User: The target is a DUF4065 domain-containing protein from Mycobacteroides abscessus, and the binder is a 64-residue minibinder.

Target: MATANDVAAYILRQRKIVESVRLQKLLYYSQAWHLVAMDAPLFEDQIAAYELGPVVHSVWKKYEGQVTISHRNAVGDPDALTDSEREVVDAVIEAYRRILPFELSALTHIEAPWVDAWARRFDRGISHEAMRSYYASEVVKPKSLRTTPQVPHVPRARVTYIDANEFDEIEDALERPDEPSGLLAAVTRRRK

Starting binder: MELDENLTPRERKIVEIFRAMQRRVEEEGLTPRQVDSEMHRIMHAIHEGDEGIERAREYLGLSR

Predicted structure:
């Protein structure tokens, strides 16, 4: 089974440079949607509620102090993922690609898994069941969170319940300027 | 892309706070330690309820 650092290395390989905040949120959503799609965890590393949202501490520790992380500095083995695991992670990367790092953070702060874990005094761990239950419900009611992009394309019944507005977020991204610098612009410019 | 109209007013205010923090981090070049300190203050205010959300928004210069 891949570790969270192996999954992080895969994300970094696909994106080249990722903000630390974005990396943690993509790990979180990869785990959550893998639980929905496969009824099994993508990794066993614990996820906990931190002030900026869910954090995989074992990955955060490896990149501590870095604002952005380059694939050249990645720890872990991106080839440890199976083909089906990569499909889920790729779907998550695509589904969230237009959302800025702090927007991803904000999104997690309005979703029950983080909210409920953060409210607990003694244990801020985010359980697999909390993630699976909540994000499975998002498949049924995708309109409740407009800023959540299209639910990642997983095998189940996704298409039969999606209206046109929920598909058009990809079109909006395609209408953005064709700058190859989406992530690099965020690193080198003050906005984005 | 515009914020989702299905967000509650409270949720929109929270999202706006995070967007403002992102702009501030980028424009002022905040260090990771500074970001941690500012987000701790803001999250504490948000958890105090609606009055705390308004204080955080005022602190960040957002419209009422």
């Amino acid at each position: 089974m891949a570790t969270a650092n192996d999954v992080a290395a895969y994300i970094l390989r696909q994106r080249k440079i990722v903000e630390s905040v974005r990396l943690q949120k993509l790990l979180y959503y990869s785990q959550a949607w893998h639980l929905v799609a496969m009824d099994a965890p993508l990794f066993e590393d614990q996820i906990a509620a931190y002030e900026l949202g869910p954090v995989v501490h074992s990955v955060w520790k490896k990149y501590e102090g870095q604002v952005t992380i380059s694939h050249r500095n990645a720890v872990g083995d991106p080839d440890a993922l199976t083909d089906s695991e990569r499909e889920v992670v790729d779907a998550v990367i695509e589904a969230y690609r237009r959302i800025l790092p702090f927007e991803l953070s904000a999104l997690t702060h309005i979703e029950a898994p983080w909210v409920d874990a953060w409210a607990r005094r003694f244990d801020r761990g985010i359980s697999h069941e909390a993630m699976r239950s909540y994000y499975a419900s998002e498949v049924v009611k995708p309109k409740s969170l407009r800023t959540t992009p299209q639910v990642p394309h997983v095998p189940r019944a996704r298409v039969t319940y999606i209206d046109a507005n929920e598909f058009d977020e990809i079109e909006d991204a395609l209408e953005r300027p064709d700058e190859p610098s989406g992530l690099l612009a965020a690193v080198t410019r003050r906005r984005k | 892309m515009e914020l989702d109209e299905n967000l509650t007013p409270r949720e929109r205010k929270i999202v706006e706070i995070f967007r403002a923090m992102q702009r501030r981090v980028e424009e002022e070049g905040l260090t990771p330690r500074q970001v941690d300190s500012e987000m701790h203050r803001i999250m504490h205010a948000i958890h105090e309820g609606d009055e705390g959300i308004e204080r955080a928004r005022e602190y960040l210069g957002l419209s009422r």

Where is the site?

Expert: It spans the target's helical stretch from Phe102 to Trp118 and loops carrying Glu51, Leu52, Val67 and Lys143. Two binder helices lie against it. All structures and outcomes here are computed, so real binding may differ.

User: What does Leu3→Tyr/Glu26→Gln do to the binder?

Expert: Leu3, in the opening loop, grazes the target's Arg146 and Thr147, while Glu26, in the first helix, has no lasting contact. The design underperforms in silico and cannot be placed reliably. Such sparse contacts don't explain why.

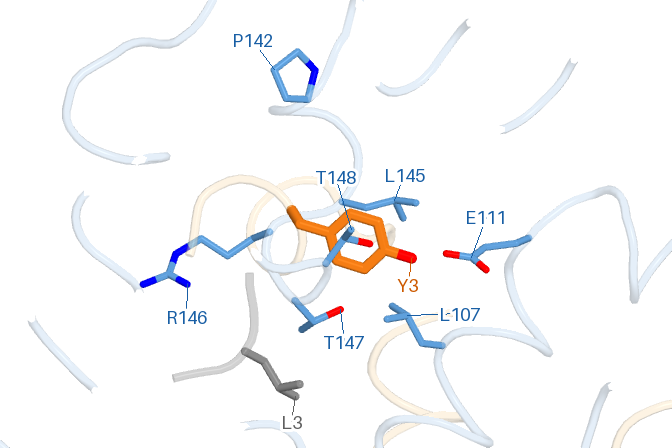
Leu3→Tyr overlaid on the parent's pose near Arg146 and Thr147, with the old side chain gray, the new one orange and target residues blue. These views use one predicted model apiece and draw its polar contacts as dashes; the discussion ignores those that don't recur across predictions.

User: And Gln22→Glu?

Expert: Gln22, in the first helix, rests against the target's Leu100 and Phe102 and hydrogen-bonds to the Phe102 backbone. Predicted affinity falls, and the pose becomes uncertain. A negative charge may be unwelcome beside these nonpolar residues and the target's Glu103.

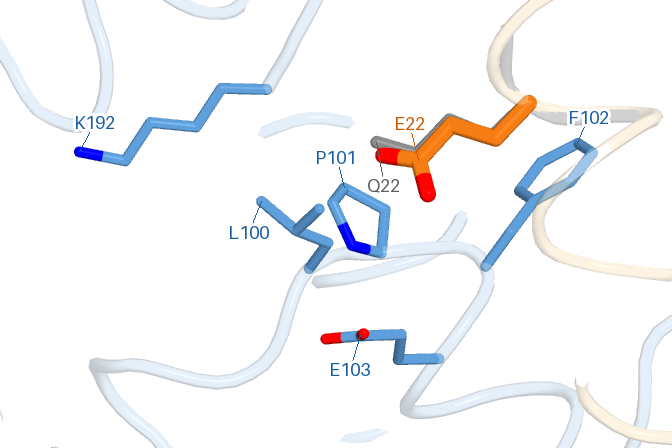
Gln22→Glu overlaid on the parent's pose, with the target's Leu100, Phe102 and Glu103.

User: What about Gln22→Tyr?

Expert: This replaces the same hydrogen-bonding amide. It is a predicted loss, with no dependable pose. Tyrosine is neutral but bulky, so the spot may need glutamine's shape as well as its neutrality.

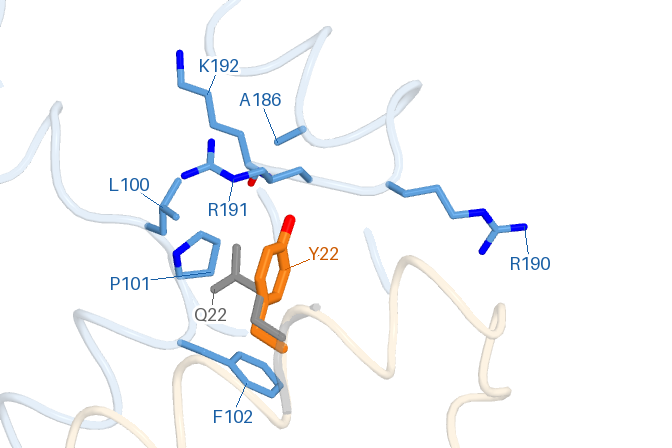
Gln22→Tyr overlaid on the parent's pose, with the target's Leu100, Pro101 and Phe102.

User: How does Pro32→Met fare?

Expert: Pro32, in the second helix, touches the target's Val67. Predicted affinity rises sharply, making this the parent. The binder shifts, and Met32 meets both Gly65 and Val67 on the target. A longer, flexible nonpolar chain probably covers that loop better.

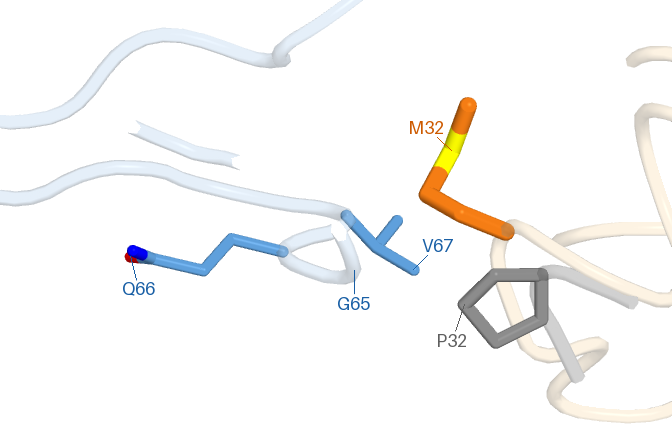
Pro32→Met beside the target's Gly65, Gln66 and Val67.

User: What happens with Leu3→Ile/Asp36→Glu?

Expert: Leu3 now brushes the target's Leu145, and Asp36, in the second helix, brushes its Glu51 and Leu52. The pair outperforms the parent in silico and is carried forward. Ile3 has no stable contact, and Glu36 only skims the target's Glu51 and Trp60. Neither the cause nor the responsible mutation is clear.

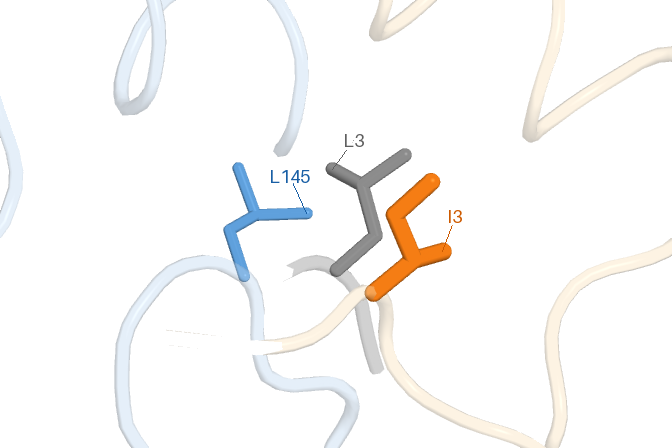
Leu3→Ile near the target's Leu145.

User: And Gln22→Glu/His47→Gln?

Expert: Gln22 still holds the target's Leu100 and Phe102. His47, in the second helix, leans on and hydrogen-bonds to the target's Trp118. Predicted affinity is far lower. Glu22 keeps glutamine's contacts, while Gln47 touches Trp118 without the hydrogen bond. The binder's Glu11 gains a salt bridge to the target's Lys143. The new charge or the missing bond could be responsible.

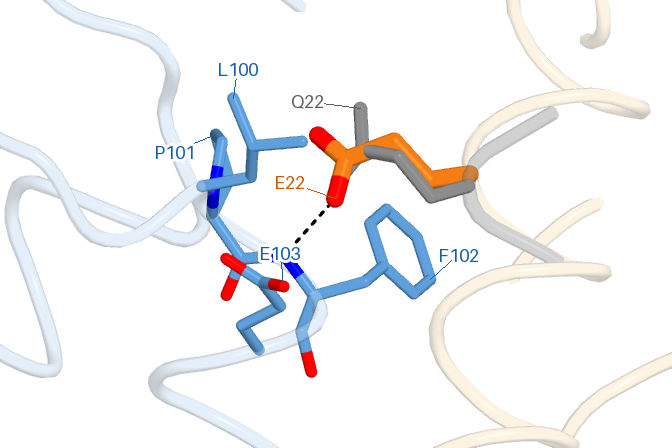
Gln22→Glu among the target's Leu100, Phe102 and Glu103.

User: What about Gln22→Glu/His40→Phe?

Expert: Besides replacing Gln22 at the target's Phe102, this removes His40, which hydrogen-bonds to the target's Glu51 from the second helix. The result is a large predicted loss, without a trustworthy pose. Both polar contacts may suffer, but their effects can't be separated here.

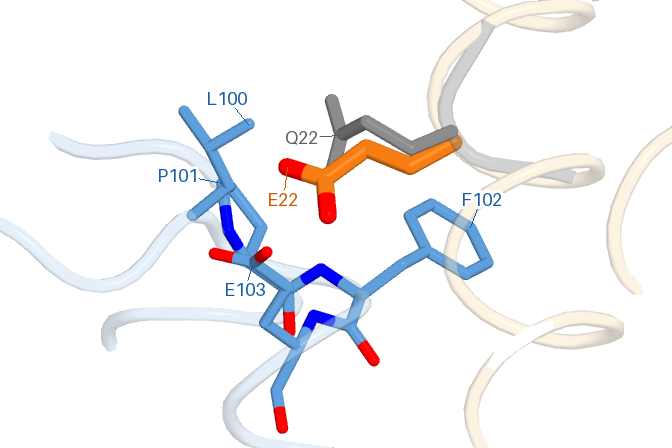
Gln22→Glu overlaid on the parent's pose, near the target's Leu100, Phe102 and Glu103.

User: And Gln22→Glu alone in this parent?

Expert: Only the amide beside the target's Leu100 and Phe102 changes. The design is expected to be a much weaker binder, so this mutation could suffice to explain both preceding losses. Glu22 retains the packing and backbone hydrogen bond, though the binder's Met32 leaves the target's Gly65. Similar contacts can apparently hide the cost of a misplaced charge.

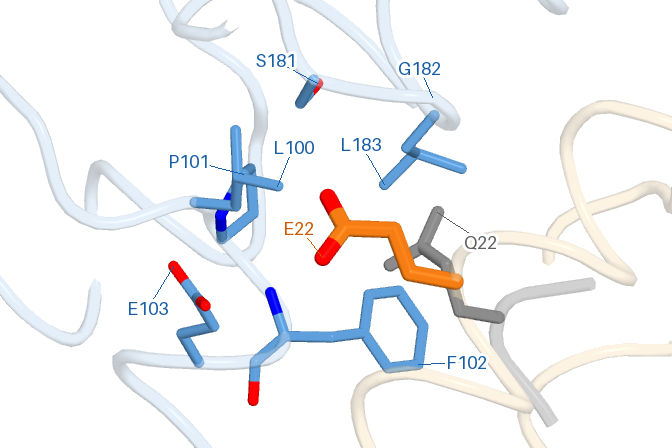
Gln22→Glu with the target's Leu100, Pro101, Phe102 and Glu103.

User: What does Glu2→Gln do?

Expert: Glu2, in the opening loop, lightly touches the target's Arg146. Predicted affinity is essentially unchanged, and the parent stays. Gln2 has no regular partner, and the bridge from the binder's Glu11 to the target's Lys143 appears. The terminal charge seems to matter little.

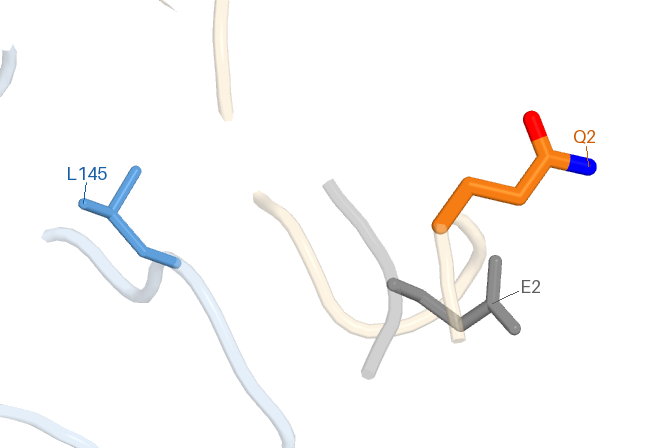
Glu2→Gln near the target's Leu145.

User: How about Met32→Ile/Met43→Ile?

Expert: Met32 covers the target's Gly65 and Val67, and Met43, also in the second helix, meets its Glu51, His109 and Trp114. The design underperforms in silico. Ile32 loses Gly65 and Ile43 loses Trp114, suggesting that isoleucine lacks the reach, though either could be to blame. New contacts from the binder's Leu7 and Glu11 to the target's Lys143, and from His47 to Trp114, don't compensate.

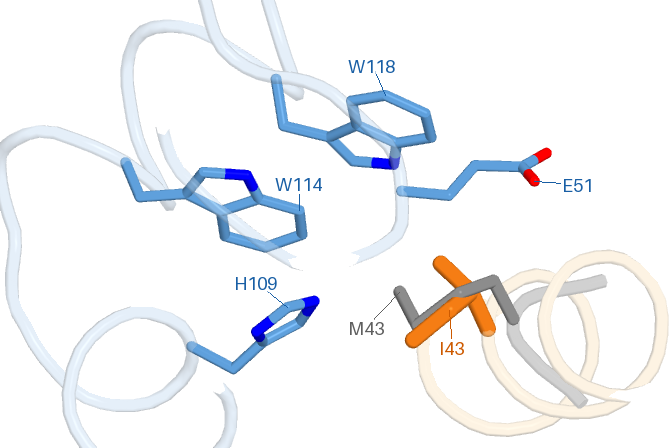
Met43→Ile with the target's Glu51, His109, Trp114 and Trp118.

User: And Met21→His/Met39→Gln?

Expert: These methionines, one from each helix, lie against the target's Phe102, and Met39 also touches its Leu52. Predicted affinity falls steeply, and no convincing pose emerges. More polar side chains probably suit this hydrophobic patch poorly, though neither mutation is isolated.

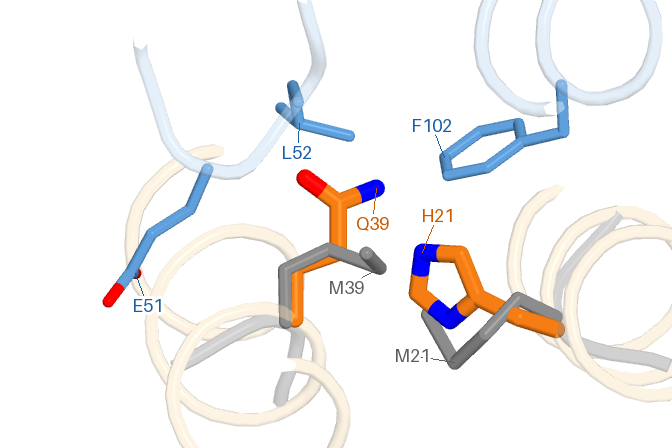
Met21→His/Met39→Gln overlaid on the parent's pose, with the target's Glu51, Leu52 and Phe102.

User: What does His40→Phe do by itself?

Expert: His40 packs against and hydrogen-bonds to the target's Glu51. The mutation gives a predicted loss. Phe40 stays against Glu51 but makes no hydrogen bonds, which likely outweighs the bridge gained between the binder's Glu11 and the target's Lys143.

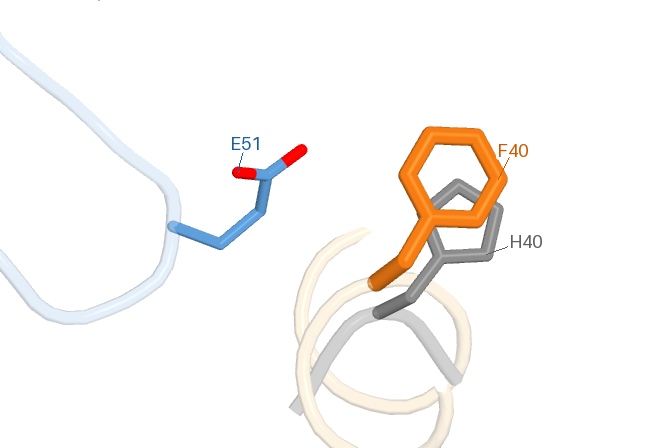
His40→Phe beside the target's Glu51.

User: And Val35→Ile?

Expert: Val35, in the second helix, sits against the target's Leu52 and Phe102. This design is expected to be a stronger binder and becomes the parent. Ile35 keeps both contacts and adds the target's Val67, so the extra carbon plausibly fills a gap. The binder's Leu7 and Glu11 also engage the target's Lys143.

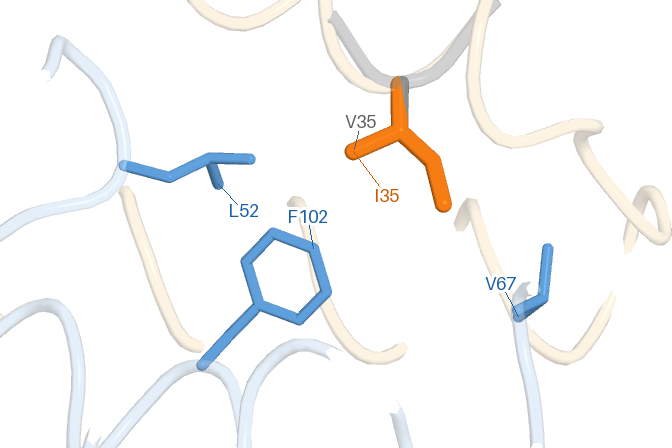
Val35→Ile among the target's Leu52, Val67 and Phe102.

User: What about Met21→Gln/Val25→Arg?

Expert: Both original residues press on the target's Phe102 from the first helix. The design underperforms badly in silico, and its placement is unreliable. Polar and charged groups presumably make a poor cover for the ring, although their separate costs are unknown.

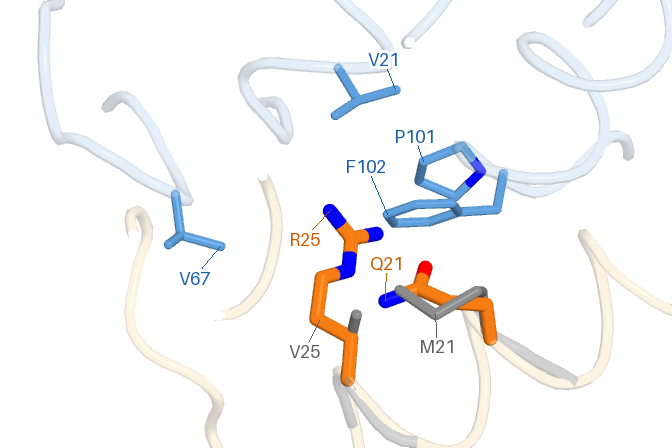
Met21→Gln/Val25→Arg overlaid on the parent's pose, near the target's Val67, Pro101 and Phe102.

User: How does Ile35→Leu compare?

Expert: Ile35 contacts the target's Leu52, Val67 and Phe102. Predicted affinity is much lower. Leu35 keeps only Phe102. The binder's Met32 also loses the target's Trp60 and Gly65, and Met39 loses Phe102. Leucine matches isoleucine in size, so branching near the backbone, which valine shares, seems important.

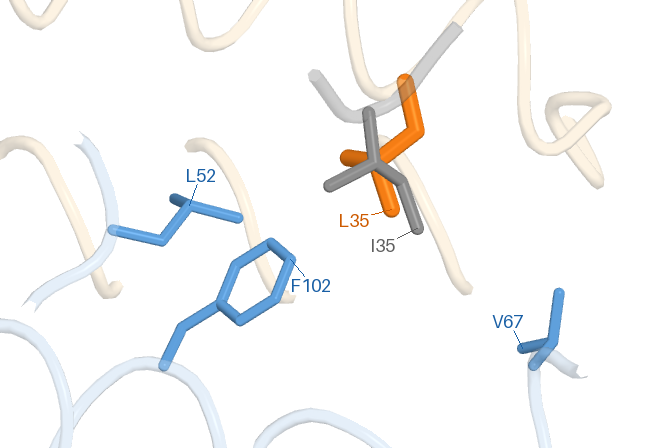
Ile35→Leu with the target's Leu52, Val67 and Phe102.

User: And Asn6→Glu/Ile35→Val?

Expert: Asn6, in the opening loop, hydrogen-bonds to the backbone of the target's Pro142 and touches its Lys143, while Ile35 spans Leu52, Val67 and Phe102. Predicted affinity falls. Glu6 finds no consistent partner, Val35 reaches only Phe102, and the binder's Leu7 leaves Lys143. This fits the earlier preference for isoleucine, but Asn6→Glu may contribute.

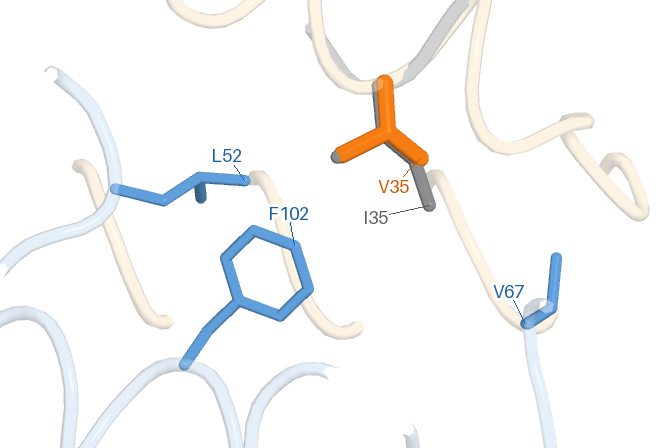
Ile35→Val with the target's Leu52, Val67 and Phe102.

User: Which design is best overall, and what does this target want?

Expert: The best carries Leu3→Ile/Pro32→Met/Val35→Ile/Asp36→Glu, a large predicted gain over the start, with a confidently modelled interface.

Its sequence is: MEIDENLTPRERKIVEIFRAMQRRVEEEGLTMRQIESEMHRIMHAIHEGDEGIERAREYLGLSR

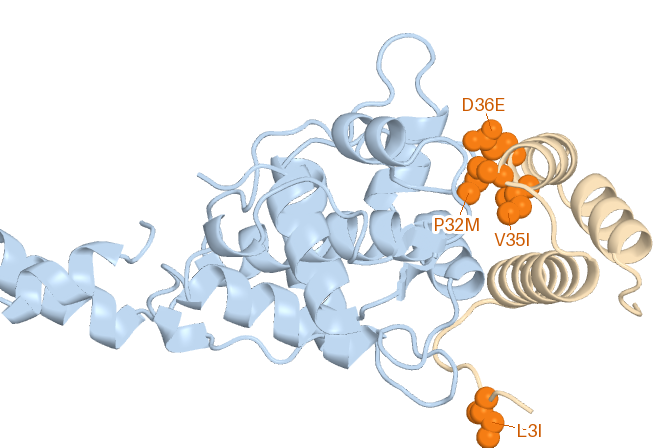
The final complex, with the target pale blue, the binder pale orange and side chains that differ from the start as orange spheres.

The predictions favor nonpolar cover around the target's Phe102, supplied by the binder's Phe18, Met21, Val25, Ile35 and Met39. Position 35 does best with isoleucine, which also reaches the target's Leu52 and Val67. Long, flexible methionine suits position 32, against the target's Trp60, Gly65 and Val67, and perhaps position 43, against its Trp114.

They also favor a neutral glutamine at binder position 22 for the Phe102 backbone, and histidine at 40 to hydrogen-bond with the target's Glu51. The binder's Glu11 and Arg19 form salt bridges with the target's Lys143 and Glu103, but neither is mutated, and the Lys143 bridge appears in losing designs too.

The changes to avoid, on these predictions, are glutamate or tyrosine at binder position 22, leucine at 35, phenylalanine at 40, and polar replacements in the nonpolar cover around Phe102.